A phenylalanine on one of the target's helices is the landmark of this site, lying between a tryptophan-bearing stretch of the same helix and a short loop containing proline and glycine. The target is a group II intron maturase-specific domain-containing protein from Actinomycetes, possibly a single domain of it, and the binder is a nanobody. All structures and binding outcomes here are computer predictions, with nothing measured.

Target sequence: MRFTSFQPAMSREKLIEKGREVRSWRLHRRPNDTLIDLANAINSIVRGWMTYWGRFYREQMIPLLKRINNYLLRWARKKYRRLRGFKRLKAWWIRVTKFAPGLFAHWAWTHSFHPTGW

Starting nanobody: QLQLQESGPGLVKPSETLSLTCTVSGGSVLSRYYLDGWIRQPPGKGLEWIGHIYSNGGADYNPSLENRVTISVDTSKNQFSLKLSSVTAADTAVYYCARIRLSLGPEPSFYIEYRGQGTLVTVSS

Numbering runs sequentially along each chain, without an antibody scheme. The phenylalanine is target F99, initially touched by binder H52, L102 and F110. CDR3 also covers target W92, R95 and V96 and reaches the loop around R82. CDR2 lies along target A100 to L103, and binder R32 in CDR1 pairs with target D37. Each mutant is a change to the best nanobody so far, called the template, and is compared with it.

I100V shortens a CDR3 residue that has no stable contact with the target. The mutation is predicted to be neutral, and the template stands. Valine makes no lasting contact either, so the missing methyl group probably matters little to the interface.

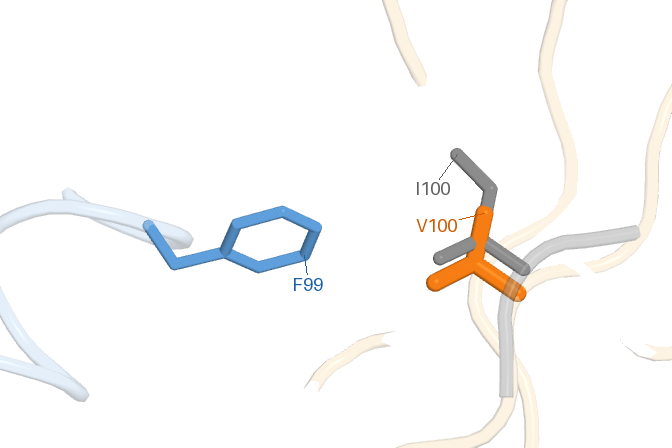
I100V is shown with target F99, with the old side chain gray, the new one orange and the target blue. Only one of the repeated predictions is pictured each time, with dashes for its possible hydrogen bonds; some don't hold up in repeat predictions, and the text doesn't count them.

G58N/P108L changes a CDR2 glycine that grazes target R47, and a CDR3 proline that rests against target W92, R95 and V96 and hydrogen-bonds to R95 through its backbone. Predicted binding is stronger, and this becomes the template. Binder N58 hydrogen-bonds to target R47 and the G102 backbone. Binder L108 covers target R95, V96 and F99, while binder P106 takes over the backbone bond to R95. Both the added polar bonds and the nonpolar contact with F99 may help, but their shares cannot be separated.

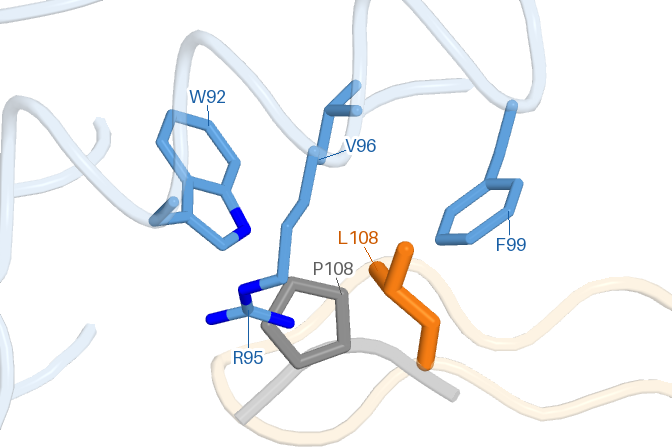
P108L is shown beside target W92, R95, V96 and F99.

D60E lengthens a CDR2 aspartate that sits against target A100 and P101 and hydrogen-bonds to the G102 backbone. The mutant ranks worse. Glutamate keeps the charge and the bond but loses contact with target A100, suggesting that the shorter side chain fits this loop more closely.

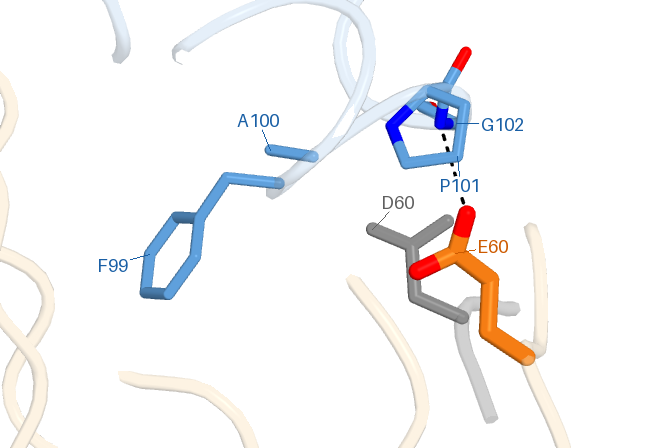
D60E is shown with target F99, A100, P101 and G102.

D60N gives the same aspartate, still facing target A100 to G102, an uncharged replacement of similar size. This is predicted to impair binding, so D60 stays. Again the bond to target G102 survives and the A100 contact goes. Length alone cannot explain both results; the loop seems to favor a carboxylate, a good acceptor for backbone NH groups, at aspartate's reach.

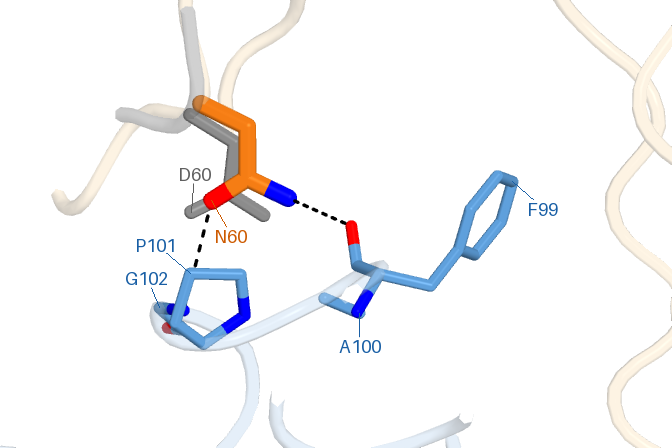
D60N appears alongside target F99 to G102.

R32T/Y54R/S55R replaces a CDR1 arginine now only brushing target I36 and N40, a CDR2 tyrosine lying on target G102 and L103, and a serine hydrogen-bonded to target N40. Predicted binding is far weaker. The nanobody cannot be placed reliably, so no new contacts can be read. Putting long, positive side chains near target R47 may be unfavorable, though no single mutation can be blamed.

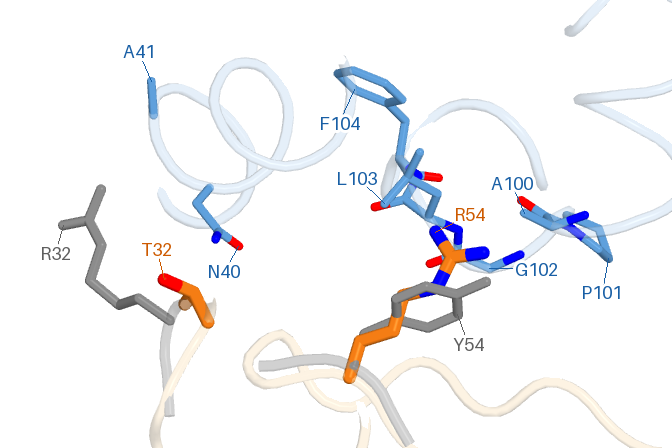
Y54R and R32T are overlaid on the template's pose, near target N40, A41 and A100 to F104.

D60Y/L108Y puts tyrosines in place of the aspartate on target A100 to G102 and the leucine on target R95, V96 and F99. The pair is predicted to be strongly deleterious. No trustworthy arrangement of the complex emerges. A bulky ring at binder position 60 is a plausible cause, since gentler changes there already cost something, but Y108 may contribute.

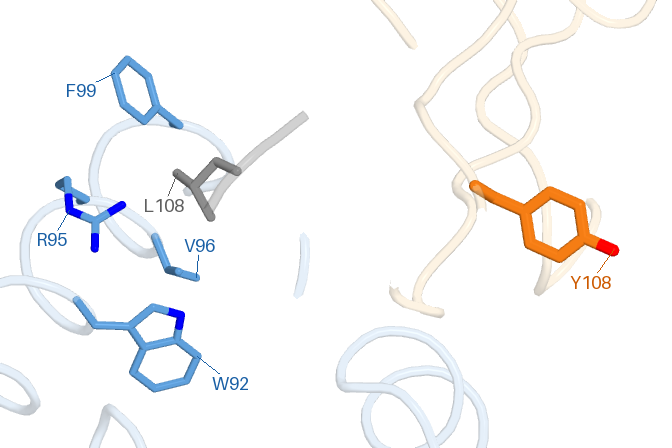
L108Y is overlaid on the template's pose, with target W92, R95, V96 and F99.

D36S/S55A/N56S alters a CDR1 aspartate without a stable target partner, the serine bonded to target N40, and a CDR2 asparagine that touches target N43 and bonds to the L103 backbone. The modelled interaction gets stronger, and all three mutations are carried forward. Binder S56 still touches target N43 and now hydrogen-bonds to R47 through both backbone and side chain. Binder A55 only skims target N40, binder S36 remains unengaged, and binder N58 loses its packing against target G102. A small hydroxyl side chain may suit this polar helix face, although its effect is not isolated.

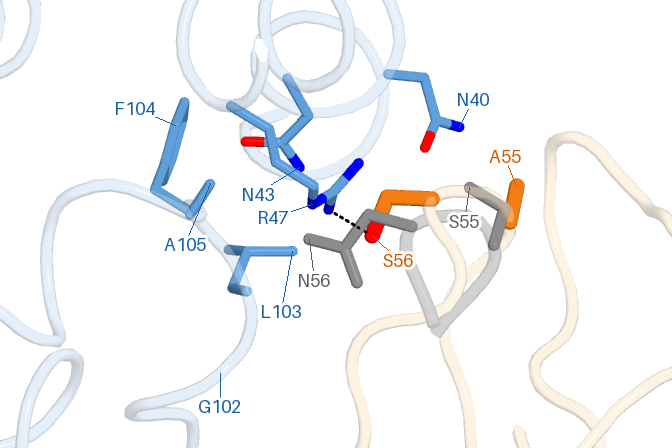
N56S and S55A are shown with target N40, N43, R47 and G102 to A105.

Y34D swaps a CDR1 tyrosine with no persistent target contact for an acid. Predicted binding is essentially unchanged, and the template keeps Y34. Aspartate finds no partner either, which probably explains why so drastic a change is tolerated.

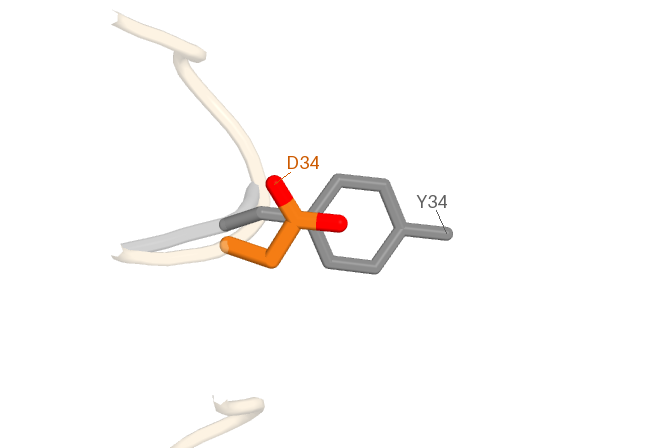
Y34D is shown with no target residue near enough to draw.

N58P/L108D replaces the asparagine bonded to target R47 and G102 and the leucine covering target R95, V96 and F99. This mutant ranks far worse. Binder P58 hardly reaches target R47, binder D108 makes no stable contact, and the nanobody shifts, bringing CDR1 against target T34 and I36. Proline lacks asparagine's bonding amide, and aspartate is poorly suited to a largely nonpolar patch, so either could be responsible.

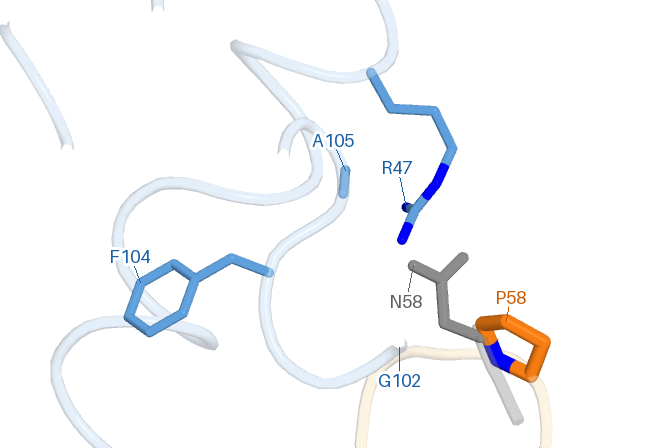
N58P is shown near target R47, G102, F104 and A105.

R32G/N58S removes an arginine that in this template forms salt bridges with target D33 and D37, and shortens the asparagine bonded to target R47 and G102. The modelled interaction gets weaker. Binder G32 offers only a backbone bond to target N40. Binder S58 still bonds to target R47 but merely touches G102. Lost charge pairing, the lost bond to the loop, or both could account for the decline.

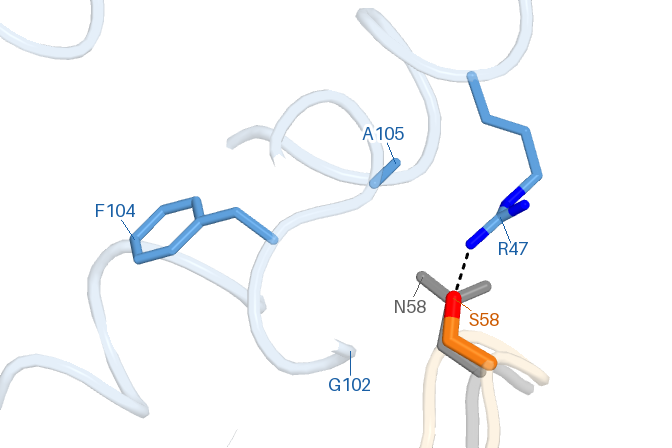
N58S appears with target R47, G102, F104 and A105.

R101H changes a CDR3 arginine that has no lasting contact with the target. It is predicted to improve binding and joins the template. Histidine does not engage the target either. Elsewhere, binder N58 gains contact with target A105, and binder L108 loses target V96. These contacts do not explain the gain; an indirect effect on CDR3 shape is possible.

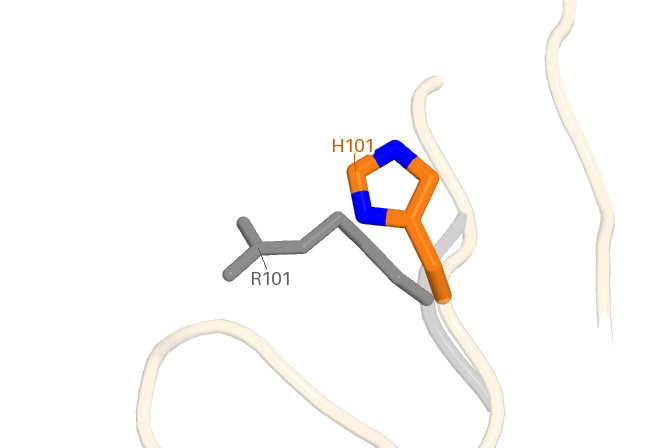
R101H is shown without target residues, none being close enough.

L104I/E107D makes two conservative changes in CDR3. The leucine nestles against target L35, I36 and V96, with a backbone bond to W92, while the glutamate lies along target R82 and forms a salt bridge with it. Together the mutations are predicted to be deleterious. Binder I104 keeps the nonpolar contacts but not the bond, and D107 keeps the salt bridge but not the packing. Binder S56 also loses hydrogen bonds to target N40 and N43. Branching or reach may therefore matter even when the chemistry is preserved.

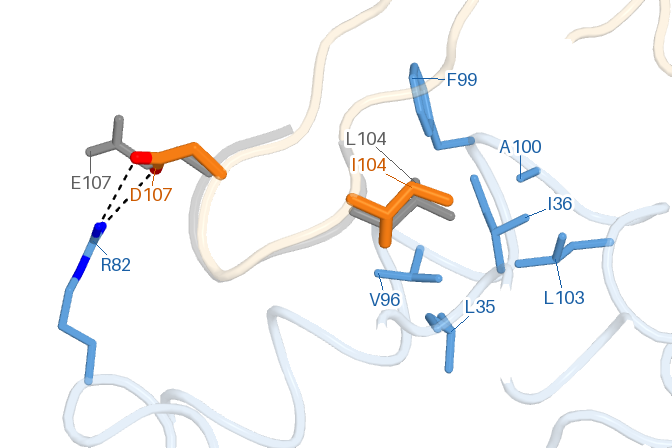
L104I and E107D are shown among target residues including L35, I36, R82 and V96.

R32E/D60G/L104I reverses the charge facing target D33 and D37, removes the side chain on target A100 to G102, and alters the leucine on target L35, I36 and V96. Predicted binding is much weaker. The nanobody shifts, binder E32 forms no salt bridge, and G60 lets go of the target, while I104 settles against target L35, W92 and V96. Charge repulsion and the missing aspartate are likely contributors, though neither is tested alone here.

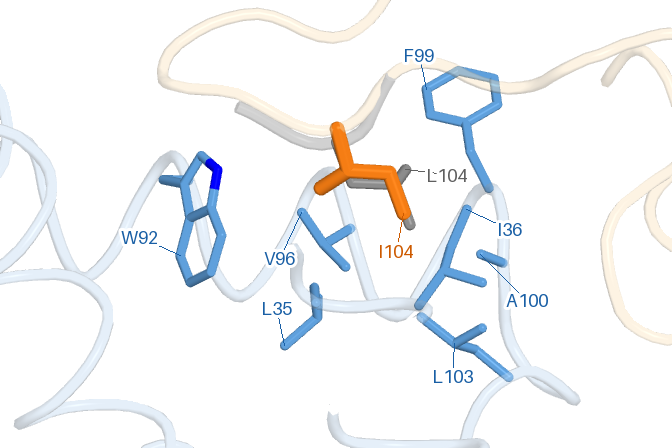
L104I is shown with target L35, I36, W92, V96, F99, A100 and L103.

P106L replaces the CDR3 proline that fits against target Y80, R82 and L83 and bonds through its backbone to R95. The result ranks worse. Leucine touches the same loop residues, but the bond to target R95 disappears and CDR2 contacts rearrange. Proline's rigid ring probably holds the backbone in a shape that leucine does not maintain.

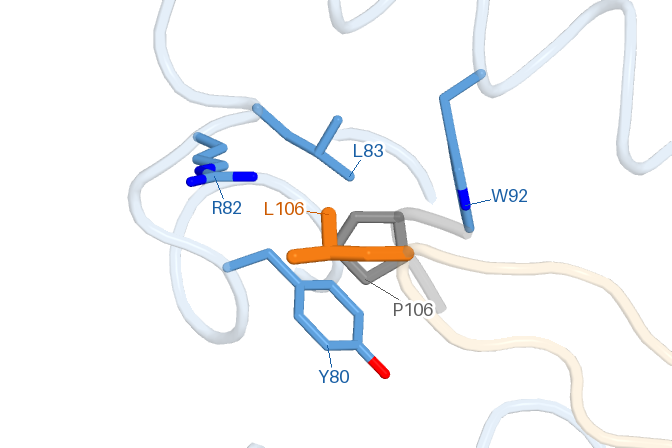
P106L is shown beside target Y80, R82, L83 and W92.

F110M exchanges a CDR3 ring resting on target F99 for a flexible nonpolar chain. The mutant ranks about the same, and F110 is retained. Methionine also lies against target F99, so this contact does not appear to need an aromatic partner.

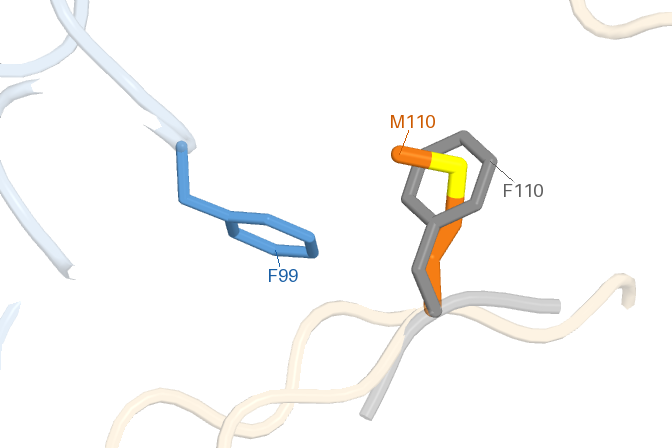
F110M is shown next to target F99.

S56T/D60S/F110S changes the serine hydrogen-bonded to target N40, N43 and R47, the aspartate on target A100 to G102, and the phenylalanine on target F99. The modelled interaction gets far weaker. Binder T56 touches target N43 without those bonds, and binder S60 has no stable contact, although S110 still reaches target F99. Loss of CDR2 hydrogen bonding is a reasonable explanation, but the smaller, polar residue at binder position 110 could add to it.

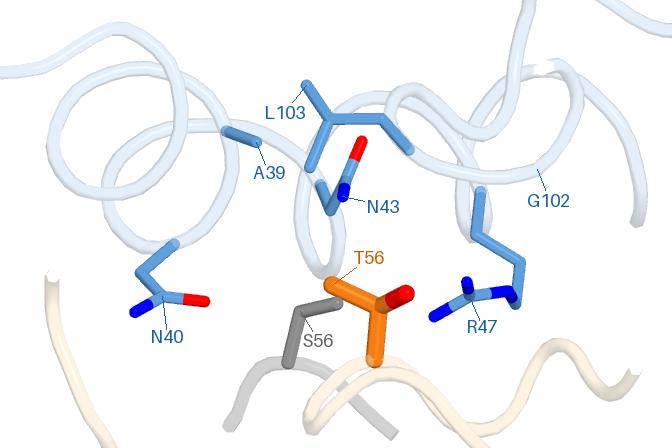
S56T is shown with target A39, N40, N43, R47, G102 and L103.

G105F/E107Y puts aromatic rings in place of the CDR3 glycine whose backbone bonds to target W92 and the glutamate paired with target R82. This is predicted to impair binding. Binder F105 leans on target R82, binder Y107 scarcely meets target R95, and both the backbone bond and the salt bridge are gone. The nanobody shifts, perhaps to accommodate the added bulk, and its S56 loses hold of target N40 and N43.

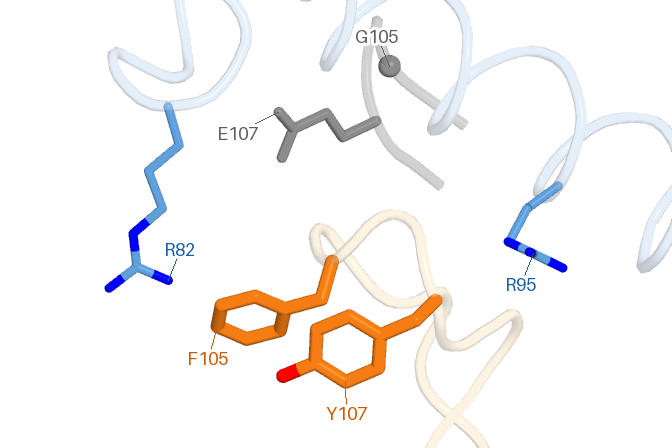
G105F and E107Y are shown with target R82 and R95, with the template overlaid on the mutant's pose.

A55G/D60G/L108F trims the alanine skimming target N40, removes the aspartate on target A100 to G102, and enlarges the leucine on target R95 and F99. The combination ranks far worse. Binder G55 remains marginal and G60 loses the target loop, whereas F108 covers target R95, V96 and F99. The contacts point toward the missing aspartate, without excluding a cost from the other mutations.

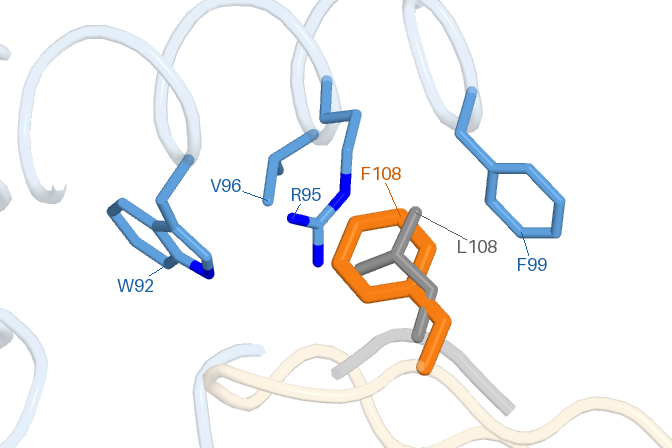
L108F appears beside target W92, R95, V96 and F99.

The best design overall carries D36S/S55A/N56S/G58N/R101H/P108L. Its predicted binding is far stronger than that of the starting nanobody, and its interface is modelled with confidence.

Final nanobody: QLQLQESGPGLVKPSETLSLTCTVSGGSVLSRYYLSGWIRQPPGKGLEWIGHIYASGNADYNPSLENRVTISVDTSKNQFSLKLSSVTAADTAVYYCARIHLSLGPELSFYIEYRGQGTLVTVSS

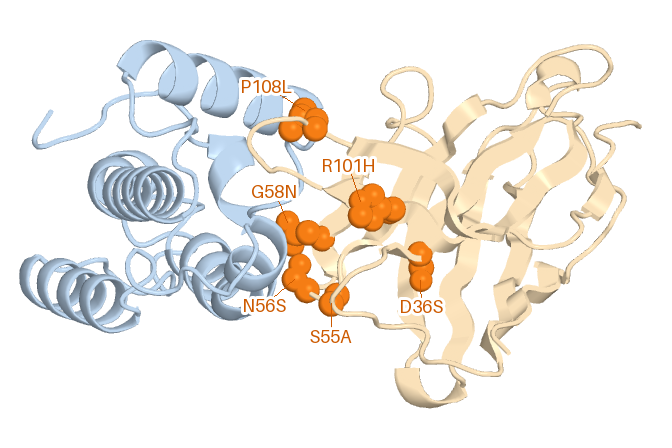
The final complex is shown with the target pale blue, the binder pale orange and side chains that differ from the start as orange spheres.

Against this target, the predictions favor compact polar residues in CDR2. The clearest case is binder D60 on the target's A100 to G102 loop: even glutamate or asparagine ranks worse, and every combination that replaces it ranks far worse. Binder S56 and N58 supply hydrogen bonds to target N40, N43, R47 and G102, binder Y54 covers target L103, and binder R32 complements target D33 and D37. Support for those four comes only from combined mutations.

In CDR3, the predictions favor nonpolar side chains on a well-shaped backbone. Binder L102, L104 and L108 cover the patch around target I36, V96 and F99, with phenylalanine or methionine serving at binder position 110. Binder G105 and P106 present their backbone to target W92 and R95, and binder E107 pairs with target R82. Histidine is preferred to arginine at binder position 101, for no evident structural reason. The changes to avoid in the binder are replacing D60 or putting leucine at 106 and, less certainly, acids at 32 or 108, arginines at 54 and 55, proline at 58, and large rings at 105 and 107.